# Designing a nanobody against a Bacteroidota RNA-binding protein

A lysine projects from a helix of the target, an RNA-binding protein from Bacteroidota, and meets side chains from every binding loop (CDR) of a nanobody.

Target sequence: MKNTNRSFDAKSLKNILKSFVSQRSLQKGMTNVRVCNAWKDVMGENVFKYTTQIRFSRKTLFIGIKSAALGMELSYKTDIIIKKMNTHLNGDYVNKIIIR

Starting binder: QVKLEESGGGLVQAGGSLRLSCAASGSISSNYTMGWFRQAPGKEREFVADIFFGEGHTYYADSVKGRFTIYRDNYKNTVYLQMNSLKPEDTAVYYCNAFDFSRARGYWGQGTQVTVSS

The predicted pose of the binder on its target:
């Protein structure tokens, strides 16, 4: 049990740091899911069918669109889409959308 | 099938005002935007202003912010662009655009000429 206490001090700190990193990683994953669902809900099923990638990082949403014509149409509307998405998310989550 | 019809273009002196109208006819869903693009001779078509017909969210190009106002008719699928403090560089063909998110489809009008003389 003494080894557990000494190991506990060093191992406790390491385990606390691992738990903190894991919780942060889970929170990022949950935010990505919420943003991905918001994209589908705001844009509708047909735009979502053309969506090949959804990646969210540092308040920037990166969207892949398999149709160049649809991508161009959407790229002119990114700021109004941001407003609708943030209203849907009930918060100021998205600052920028990049369509590629 | 959606048809867009613009009106209200014309010739105006610099500093003057014009109001453009665009009426959408045909079957369009409740989840859509309407807005305006413009194209000057020899230039690419550029965004001017957009409105989301659901909650009325608007967005403007920086070059027109504070001078142009987009708004909608409460009773029909019609959008207006009030253009104040017009400058010669606002001279272009103005195109109405609609995008139906439920159909993932965009529609364009034929355009209306706006000419601002110095």
């Amino acid at each position: 049990m003494k080894n557990t206490n000494r190991s506990f001090d060093a191992k406790s700190l390491k385990n606390i740091l691992k738990s903190f990193v894991s919780q942060r990683s889970l929170q990022k994953g949950m935010t990505n899911v919420r943003v991905c669902n918001a994209w589908k809900d705001v844009m509708g099923e047909n735009v979502f069918k053309y969506t090949t990638q959804i990646r969210f990082s540092r308040k920037t949403l990166f969207i892949g669109i398999k149709s160049a014509a649809l991508g161009m149409e959407l790229s002119y509307k990114t700021d109004i889409i941001i407003k609708k998405m943030n209203t849907h998310l009930n918060g100021d989550y998205v600052n920028k959308i990049i369509i590629r | 099938q959606v048809k867009l019809e613009e009106s209200g273009g014309g010739l105006v002196q610099a500093g003057g005002s014009l109001r453009l109208s665009c009426a959408a006819s045909g079957s369009i869903s409740s989840n859509y935007t309407m807005g305006w693009f413009r194209q000057a001779p020899g230039k690419e078509r550029e965004f001017v202003a957009d409105i989301f017909f659901g909650e009325g969210h608007t967005y403007y190009a920086d070059s027109v912010k504070g001078r142009f106002t987009i708004y909608r008719d409460n009773y029909k699928n019609t959008v207006y662009l009030q253009m104040n403090s017009l400058k010669p560089e606002d001279t272009a063909v103005y195109y109405c655009n609609a995008f139906d998110f439920s159909r993932a489809r965009g529609y364009w009008g034929q355009g209306t000429q706006v000419t601002v003389s110095s």

That lysine is target K77, with each chain numbered sequentially rather than by an antibody scheme. Binder T33 and N97 hydrogen-bond to it, D50 forms a salt bridge with it, and F99 lies against it. Every structure here, like every gain, loss or tie, is a computed estimate rather than a measurement. All replacements are made in the binder, on the running best, which is initially the starting design.

## Variant 1

Binder F52, in CDR2, rests against target K84. Say whether F to D at position 52 raises predicted binding.

Prediction: It does, by a large margin, and this becomes the running best. D52 touches target I80 and K84 and forms a salt bridge with the lysine, which binder F101 now also reaches. K84 probably prefers a polar partner to a bare aromatic ring.

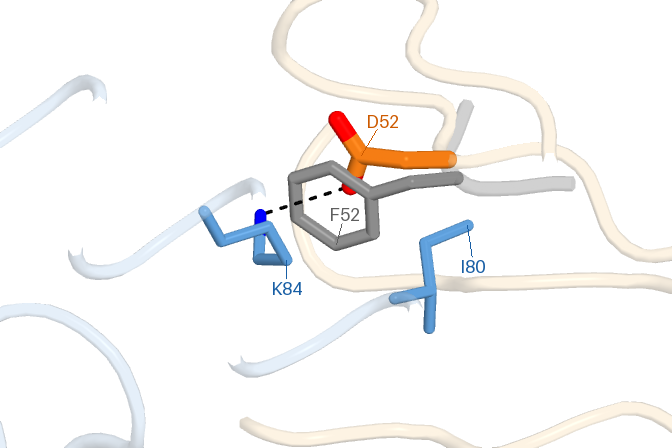
F to D at position 52, with the old side chain gray, the new one orange, and target I80 and K84 blue. Dashes in these pictures mark polar contacts in a single prediction; a bond that most other predictions lack is treated as absent in the text.

## Variant 2

Binder E55, in CDR2, also forms a salt bridge with target K84. Does E to I at position 55 tend to improve or spoil modelled binding?

Prediction: It tends to spoil it, so E55 stays. Isoleucine finds no lasting contact, and binder D52 and H57 lose some packing. Removing a charge near K84 may unsettle the surrounding loop.

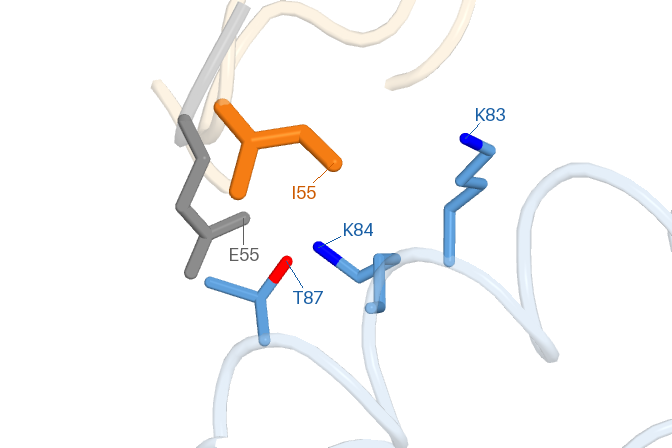
E to I at position 55, beside target K83, K84 and T87.

## Variant 3

Binder T33, in CDR1, hydrogen-bonds to target K77. Would T to Y at position 33 leave the modelled nanobody binding any differently from the running best?

Prediction: Yes, far more weakly, and T33 stays. The complex cannot be modelled with confidence. Tyrosine is plausibly too bulky for the space around K77.

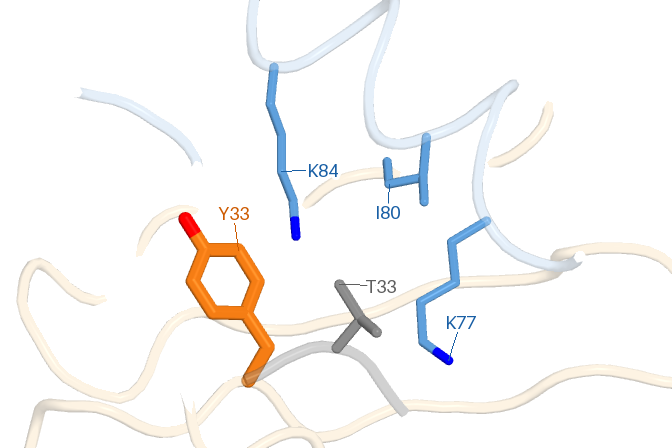
T to Y at position 33, with target K77, I80 and K84.

## Variant 4

Binder Y32, in CDR1, has no stable target contact, and R103, in CDR3, only grazes target N46. Do Y to F at position 32 and R to A at position 103 together make a weaker predicted binder?

Prediction: Not weaker; stronger, in fact, and both are carried forward. F32 remains out of steady contact and A103 still only brushes N46. The contacts do not explain the gain, and neither replacement can be credited alone.

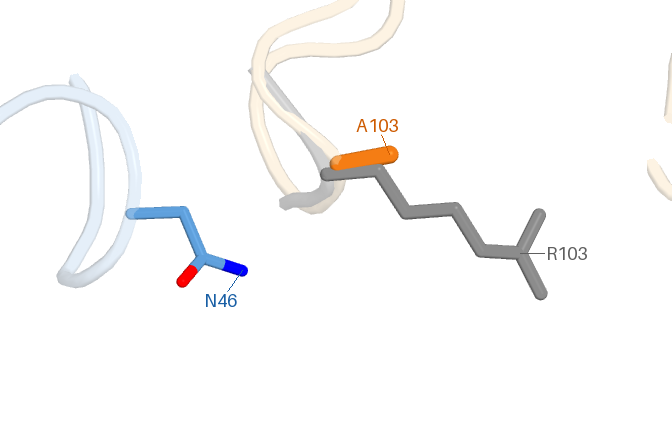
R to A at position 103, near target N46.

## Variant 5

Binder Y59, in CDR2, lies against target D79 and K83, while F101, in CDR3, covers target M43, I81 and K84. With Y to T at position 59 and F to G at position 101, is the binder expected to be at least as good as the running best?

Prediction: No, it falls far short, and neither is kept. No reliable bound arrangement emerges. Lost packing or a more flexible CDR3 could be responsible, but the two replacements cannot be separated here.

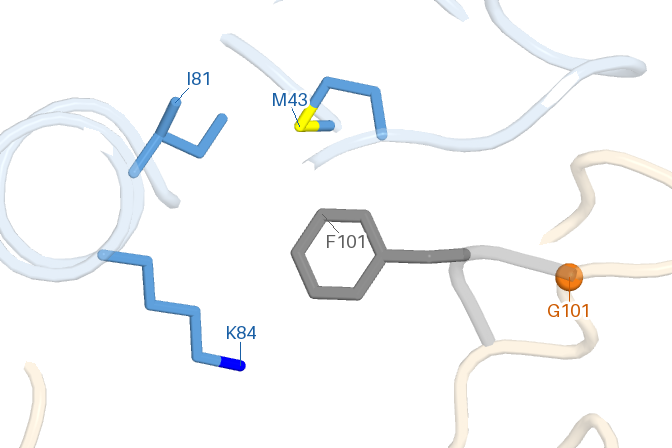
F to G at position 101, with target M43, I81 and K84.

## Variant 6

Binder D52 touches target I80 and pairs with K84, while its neighbour F53 has no lasting contact. With D to Y at position 52 and F to L at position 53, is the variant predicted to bind more tightly?

Prediction: No, about as tightly, so the running best stands. Y52 keeps the packing and hydrogen-bonds to K84, while L53 stays unengaged. Binder N31 gains a hydrogen bond to K84, E55 loses its salt bridge, and nearby packing shifts. These exchanges may cancel, suggesting that neutral polar groups can also satisfy K84.

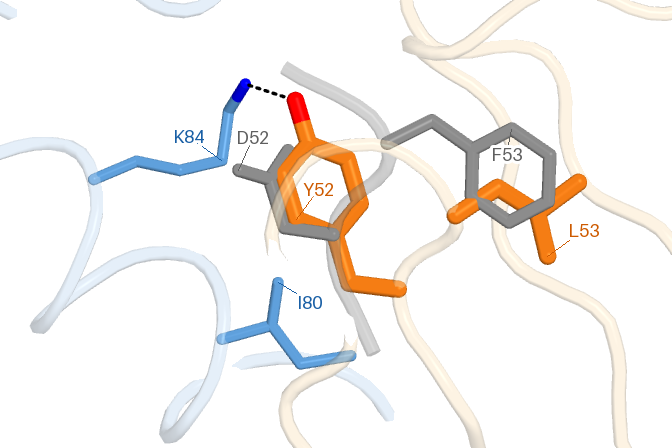
D to Y at position 52 and F to L at position 53, with target I80 and K84.

## Variant 7

Binder G106, in CDR3, scarcely reaches target E73. Say whether G to A at position 106 raises computed binding.

Prediction: It doesn't; binding is essentially flat, and G106 stays. Alanine settles against E73. A methyl group apparently fits, but offers little beside a charged side chain.

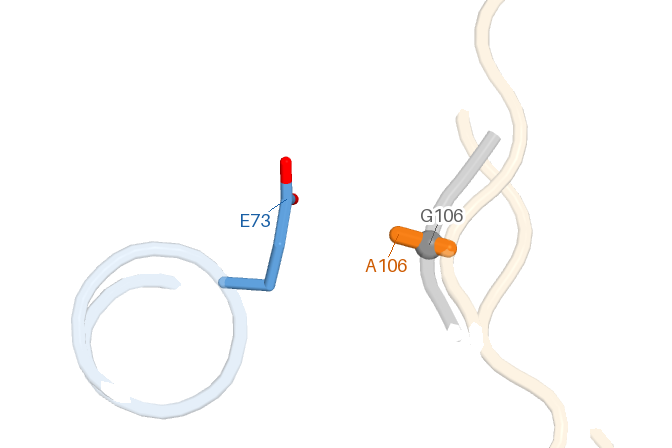
G to A at position 106, next to target E73.

## Variant 8

Binder H57, in CDR2, contacts target I80, K83 and K84 and hydrogen-bonds to T87. Does H to S at position 57 tend to improve or spoil predicted binding?

Prediction: It tends to spoil it, so H57 stays. Serine makes no stable contact, and target K84 loses its packing with binder D52 and its salt bridge with E55. Serine is probably too short to brace this loop against the helix.

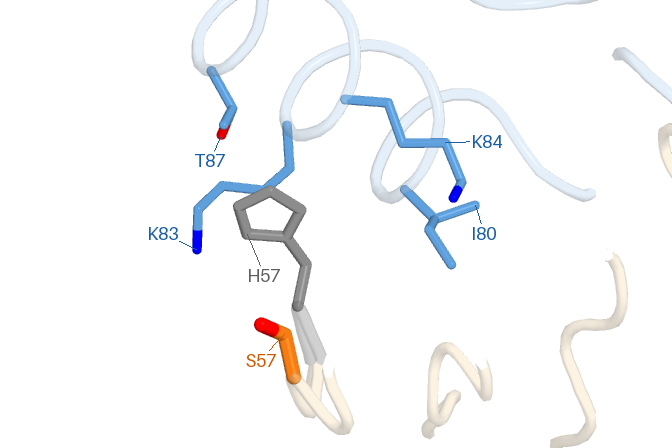
H to S at position 57, with target I80, K83, K84 and T87.

## Variant 9

Binder F101 covers target M43, I81 and K84, and the backbone of binder S102 hydrogen-bonds to target N46. Would F to L at position 101 with S to H at position 102 change modelled binding?

Prediction: Yes, it becomes much weaker, and both are dropped. L101 misses I81. H102 keeps the backbone bond, adds one to the backbone of target V42, and touches M43 and G44, while binder F99 loses target V47. CDR3 may be displaced, though either replacement could be the cause.

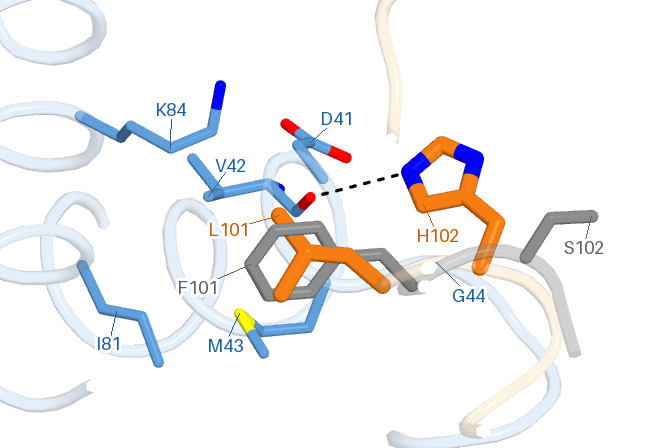
F to L at position 101 and S to H at position 102, with target V42, M43, G44, I81 and K84.

## Variant 10

Binder N31, in CDR1, has no persistent target contact. Does N to S at position 31 make a weaker predicted binder?

Prediction: Yes, a far weaker one, so N31 stays. Serine makes no steady contact either, and binder F47 replaces D52 against target I80. More tellingly, binder T33 and D50 lose their bonds to target K77. N31 may support the loop shape that positions them.

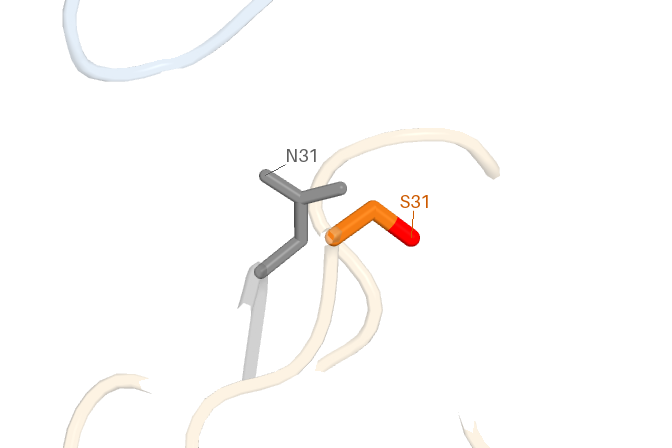
N to S at position 31, with no target residue near enough to draw.

## Variant 11

Binder Y59 rests on target D79 and K83. Taking the running best as the bar, is Y to R at position 59 expected to clear it?

Prediction: No, it falls well short and is dropped. Arginine forms a salt bridge with D79 and hydrogen-bonds to the backbone of target Y76, but brings positive charge close to K77. Binder D50 and D52 lose packing, and E55 its salt bridge. Repulsion and a disturbed CDR2 probably outweigh the new bonds.

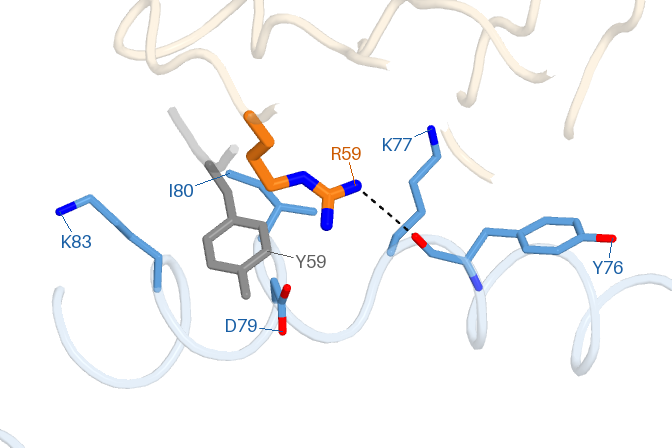
Y to R at position 59, with target Y76, K77, D79, I80 and K83.

## Variant 12

Binder D50, in CDR2, pairs with target K77 and touches I80, while binder G106 grazes target E73. Do D to E at position 50 and G to Y at position 106 give tighter computed binding?

Prediction: No, it is far less tight, and neither is kept. The binder's placement becomes uncertain. A longer acid might misalign with K77, or tyrosine might crowd E73; this variant cannot tell which.

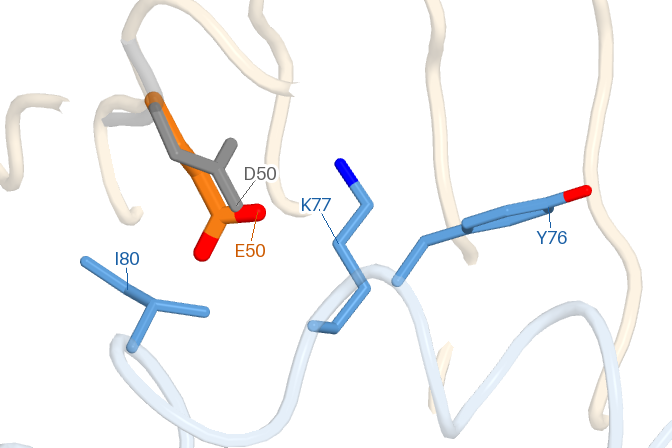
D to E at position 50, overlaid on the earlier design's pose, with target Y76, K77 and I80.

## Variant 13

Binder G106 sits just within reach of target E73. Say whether G to D at position 106 raises predicted binding.

Prediction: It doesn't; it lowers it sharply, so G106 stays. There is no dependable model of the contacts. A carboxylate beside E73 would likely be repelled, and may also lack room.

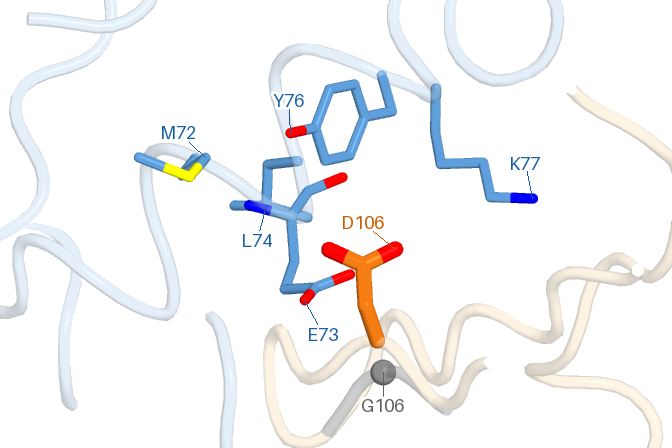
G to D at position 106, overlaid on the earlier design's pose, with target M72, E73, L74, Y76 and K77.

## Variant 14

Binder A104, in CDR3, nestles against target N46, V47 and L70. Does A to S at position 104 tend to improve or spoil modelled binding?

Prediction: It tends to spoil it badly, and A104 stays. The binder cannot be placed reliably. Burying a hydroxyl against valine and leucine probably costs hydrogen bonds to water without replacing them.

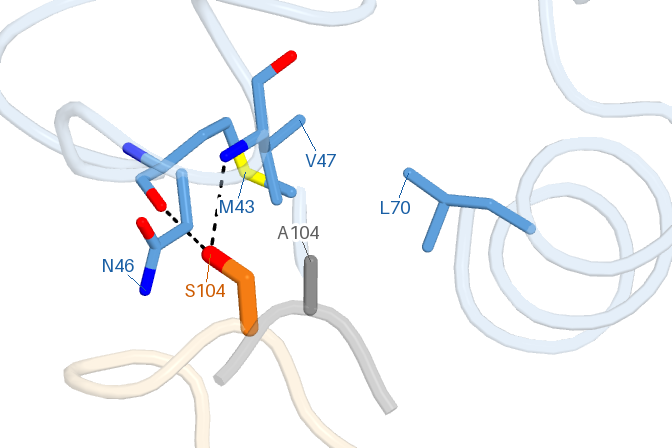
A to S at position 104, with target M43, N46, V47 and L70.

## Variant 15

Binder Y59 lies along target D79 and K83. Would Y to V at position 59 leave the modelled nanobody binding any differently?

Prediction: Yes, more strongly, and this becomes the running best. Valine keeps those contacts and adds target I80, which binder T33 now also touches as H57 leaves it. A compact, uncharged side chain seems to suit this hydrophobic spot between lysines.

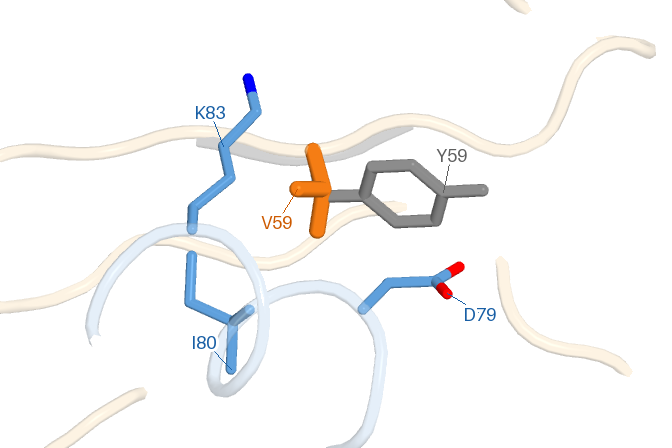
Y to V at position 59, with target D79, I80 and K83.

## Variant 16

Binder F101 spans target M43, I81 and K84. Does F to P at position 101 make a weaker predicted binder?

Prediction: Not weaker, just about equivalent, and F101 stays. Proline touches only M43, and binder E55 loses its salt bridge. Proline's rigidity may offset the lost contacts, so the aromatic ring appears dispensable.

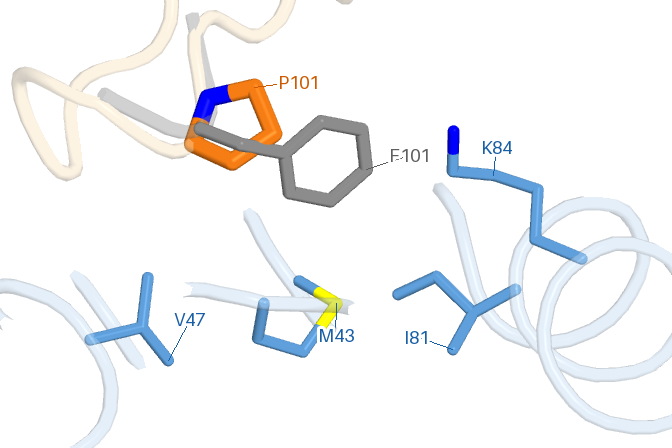
F to P at position 101, with target M43, V47, I81 and K84.

## Variant 17

Binder A104 fits against target N46, V47 and L70. Is A to I at position 104 expected at least to match the running best?

Prediction: No, it falls far short and is dropped. Isoleucine keeps those neighbours and reaches target Y50, but binder F99 loses target V47, and framework W108 loses its hydrogen bond to target E73. The extra bulk probably wedges the surfaces apart.

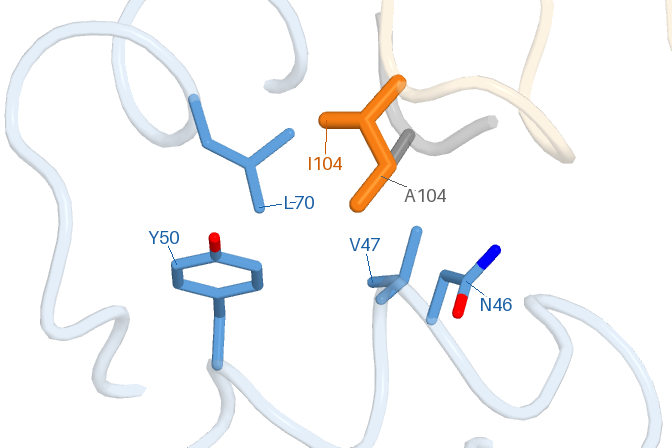
A to I at position 104, with target N46, V47, Y50 and L70.

## Variant 18

Binder H57 now touches target K83, K84 and T87, hydrogen-bonding to T87. With H to E at position 57, is the variant predicted to bind more tightly?

Prediction: No, about as tightly, so H57 stays. Glutamate lies against both lysines and keeps the bond to T87, although binder E55 loses its salt bridge. Given the serine result, reach and hydrogen bonding seem to matter more than the ring.

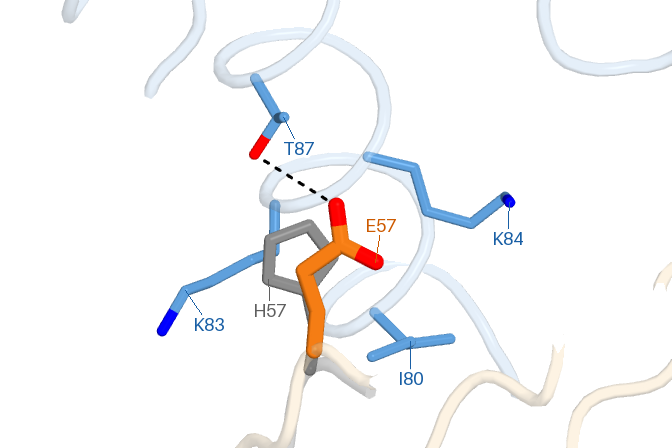
H to E at position 57, with target I80, K83, K84 and T87.

## Variant 19

Binder S102 hydrogen-bonds through its backbone to target N46. Say whether S to Q at position 102 raises computed binding.

Prediction: It doesn't; binding is about level, and S102 stays. Glutamine makes the same backbone bond, and its side chain apparently adds nothing.

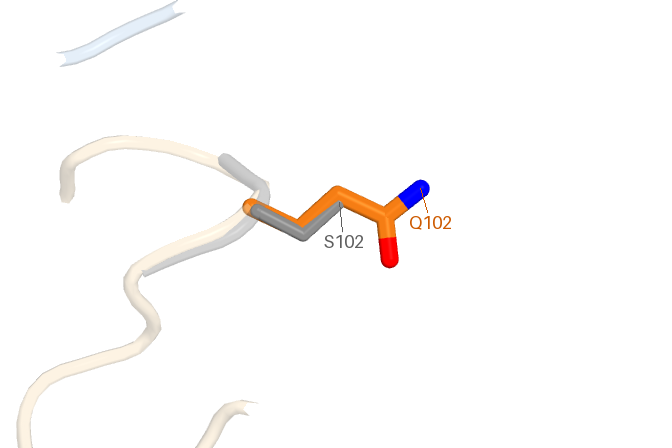
S to Q at position 102, with no target residue near enough to draw.

## What this target wants

The overall best is variant 15, predicted to bind far better than the start. It carries Y to F at position 32, F to D at position 52, Y to V at position 59 and R to A at position 103.

Final binder: QVKLEESGGGLVQAGGSLRLSCAASGSISSNFTMGWFRQAPGKEREFVADIDFGEGHTVYADSVKGRFTIYRDNYKNTVYLQMNSLKPEDTAVYYCNAFDFSAARGYWGQGTQVTVSS

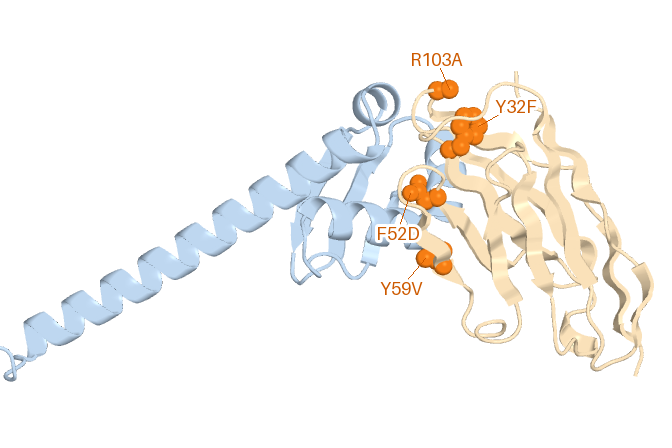
The final complex, with the target pale blue, the binder pale orange and side chains that differ from the start as orange spheres.

The predictions favor keeping binder T33, D50 and N97 around target K77, with N31 as likely indirect support. Binder F99 covers target V47, L70 and L74, framework F37 and W108 meet target Y76, and the backbone of binder T58 bonds to target K83, though no variant tests these positions.

In CDR2, they favor a polar partner for target K84 at position 52, glutamate over isoleucine at 55, a polar side chain long enough to reach target T87 at 57, and a compact hydrophobic one at 59. The E55 salt bridge itself can disappear without predicted cost. In CDR3, they favor alanine at 104 and glycine or alanine at 106, while tolerating proline at 101 or glutamine at 102.

They argue against bulk at binder position 33, added size or polarity at 104, positive charge near target K77 and negative charge near target E73. New contacts seem a poor trade when they disturb the bonds to target K77 or the packing of binder F99.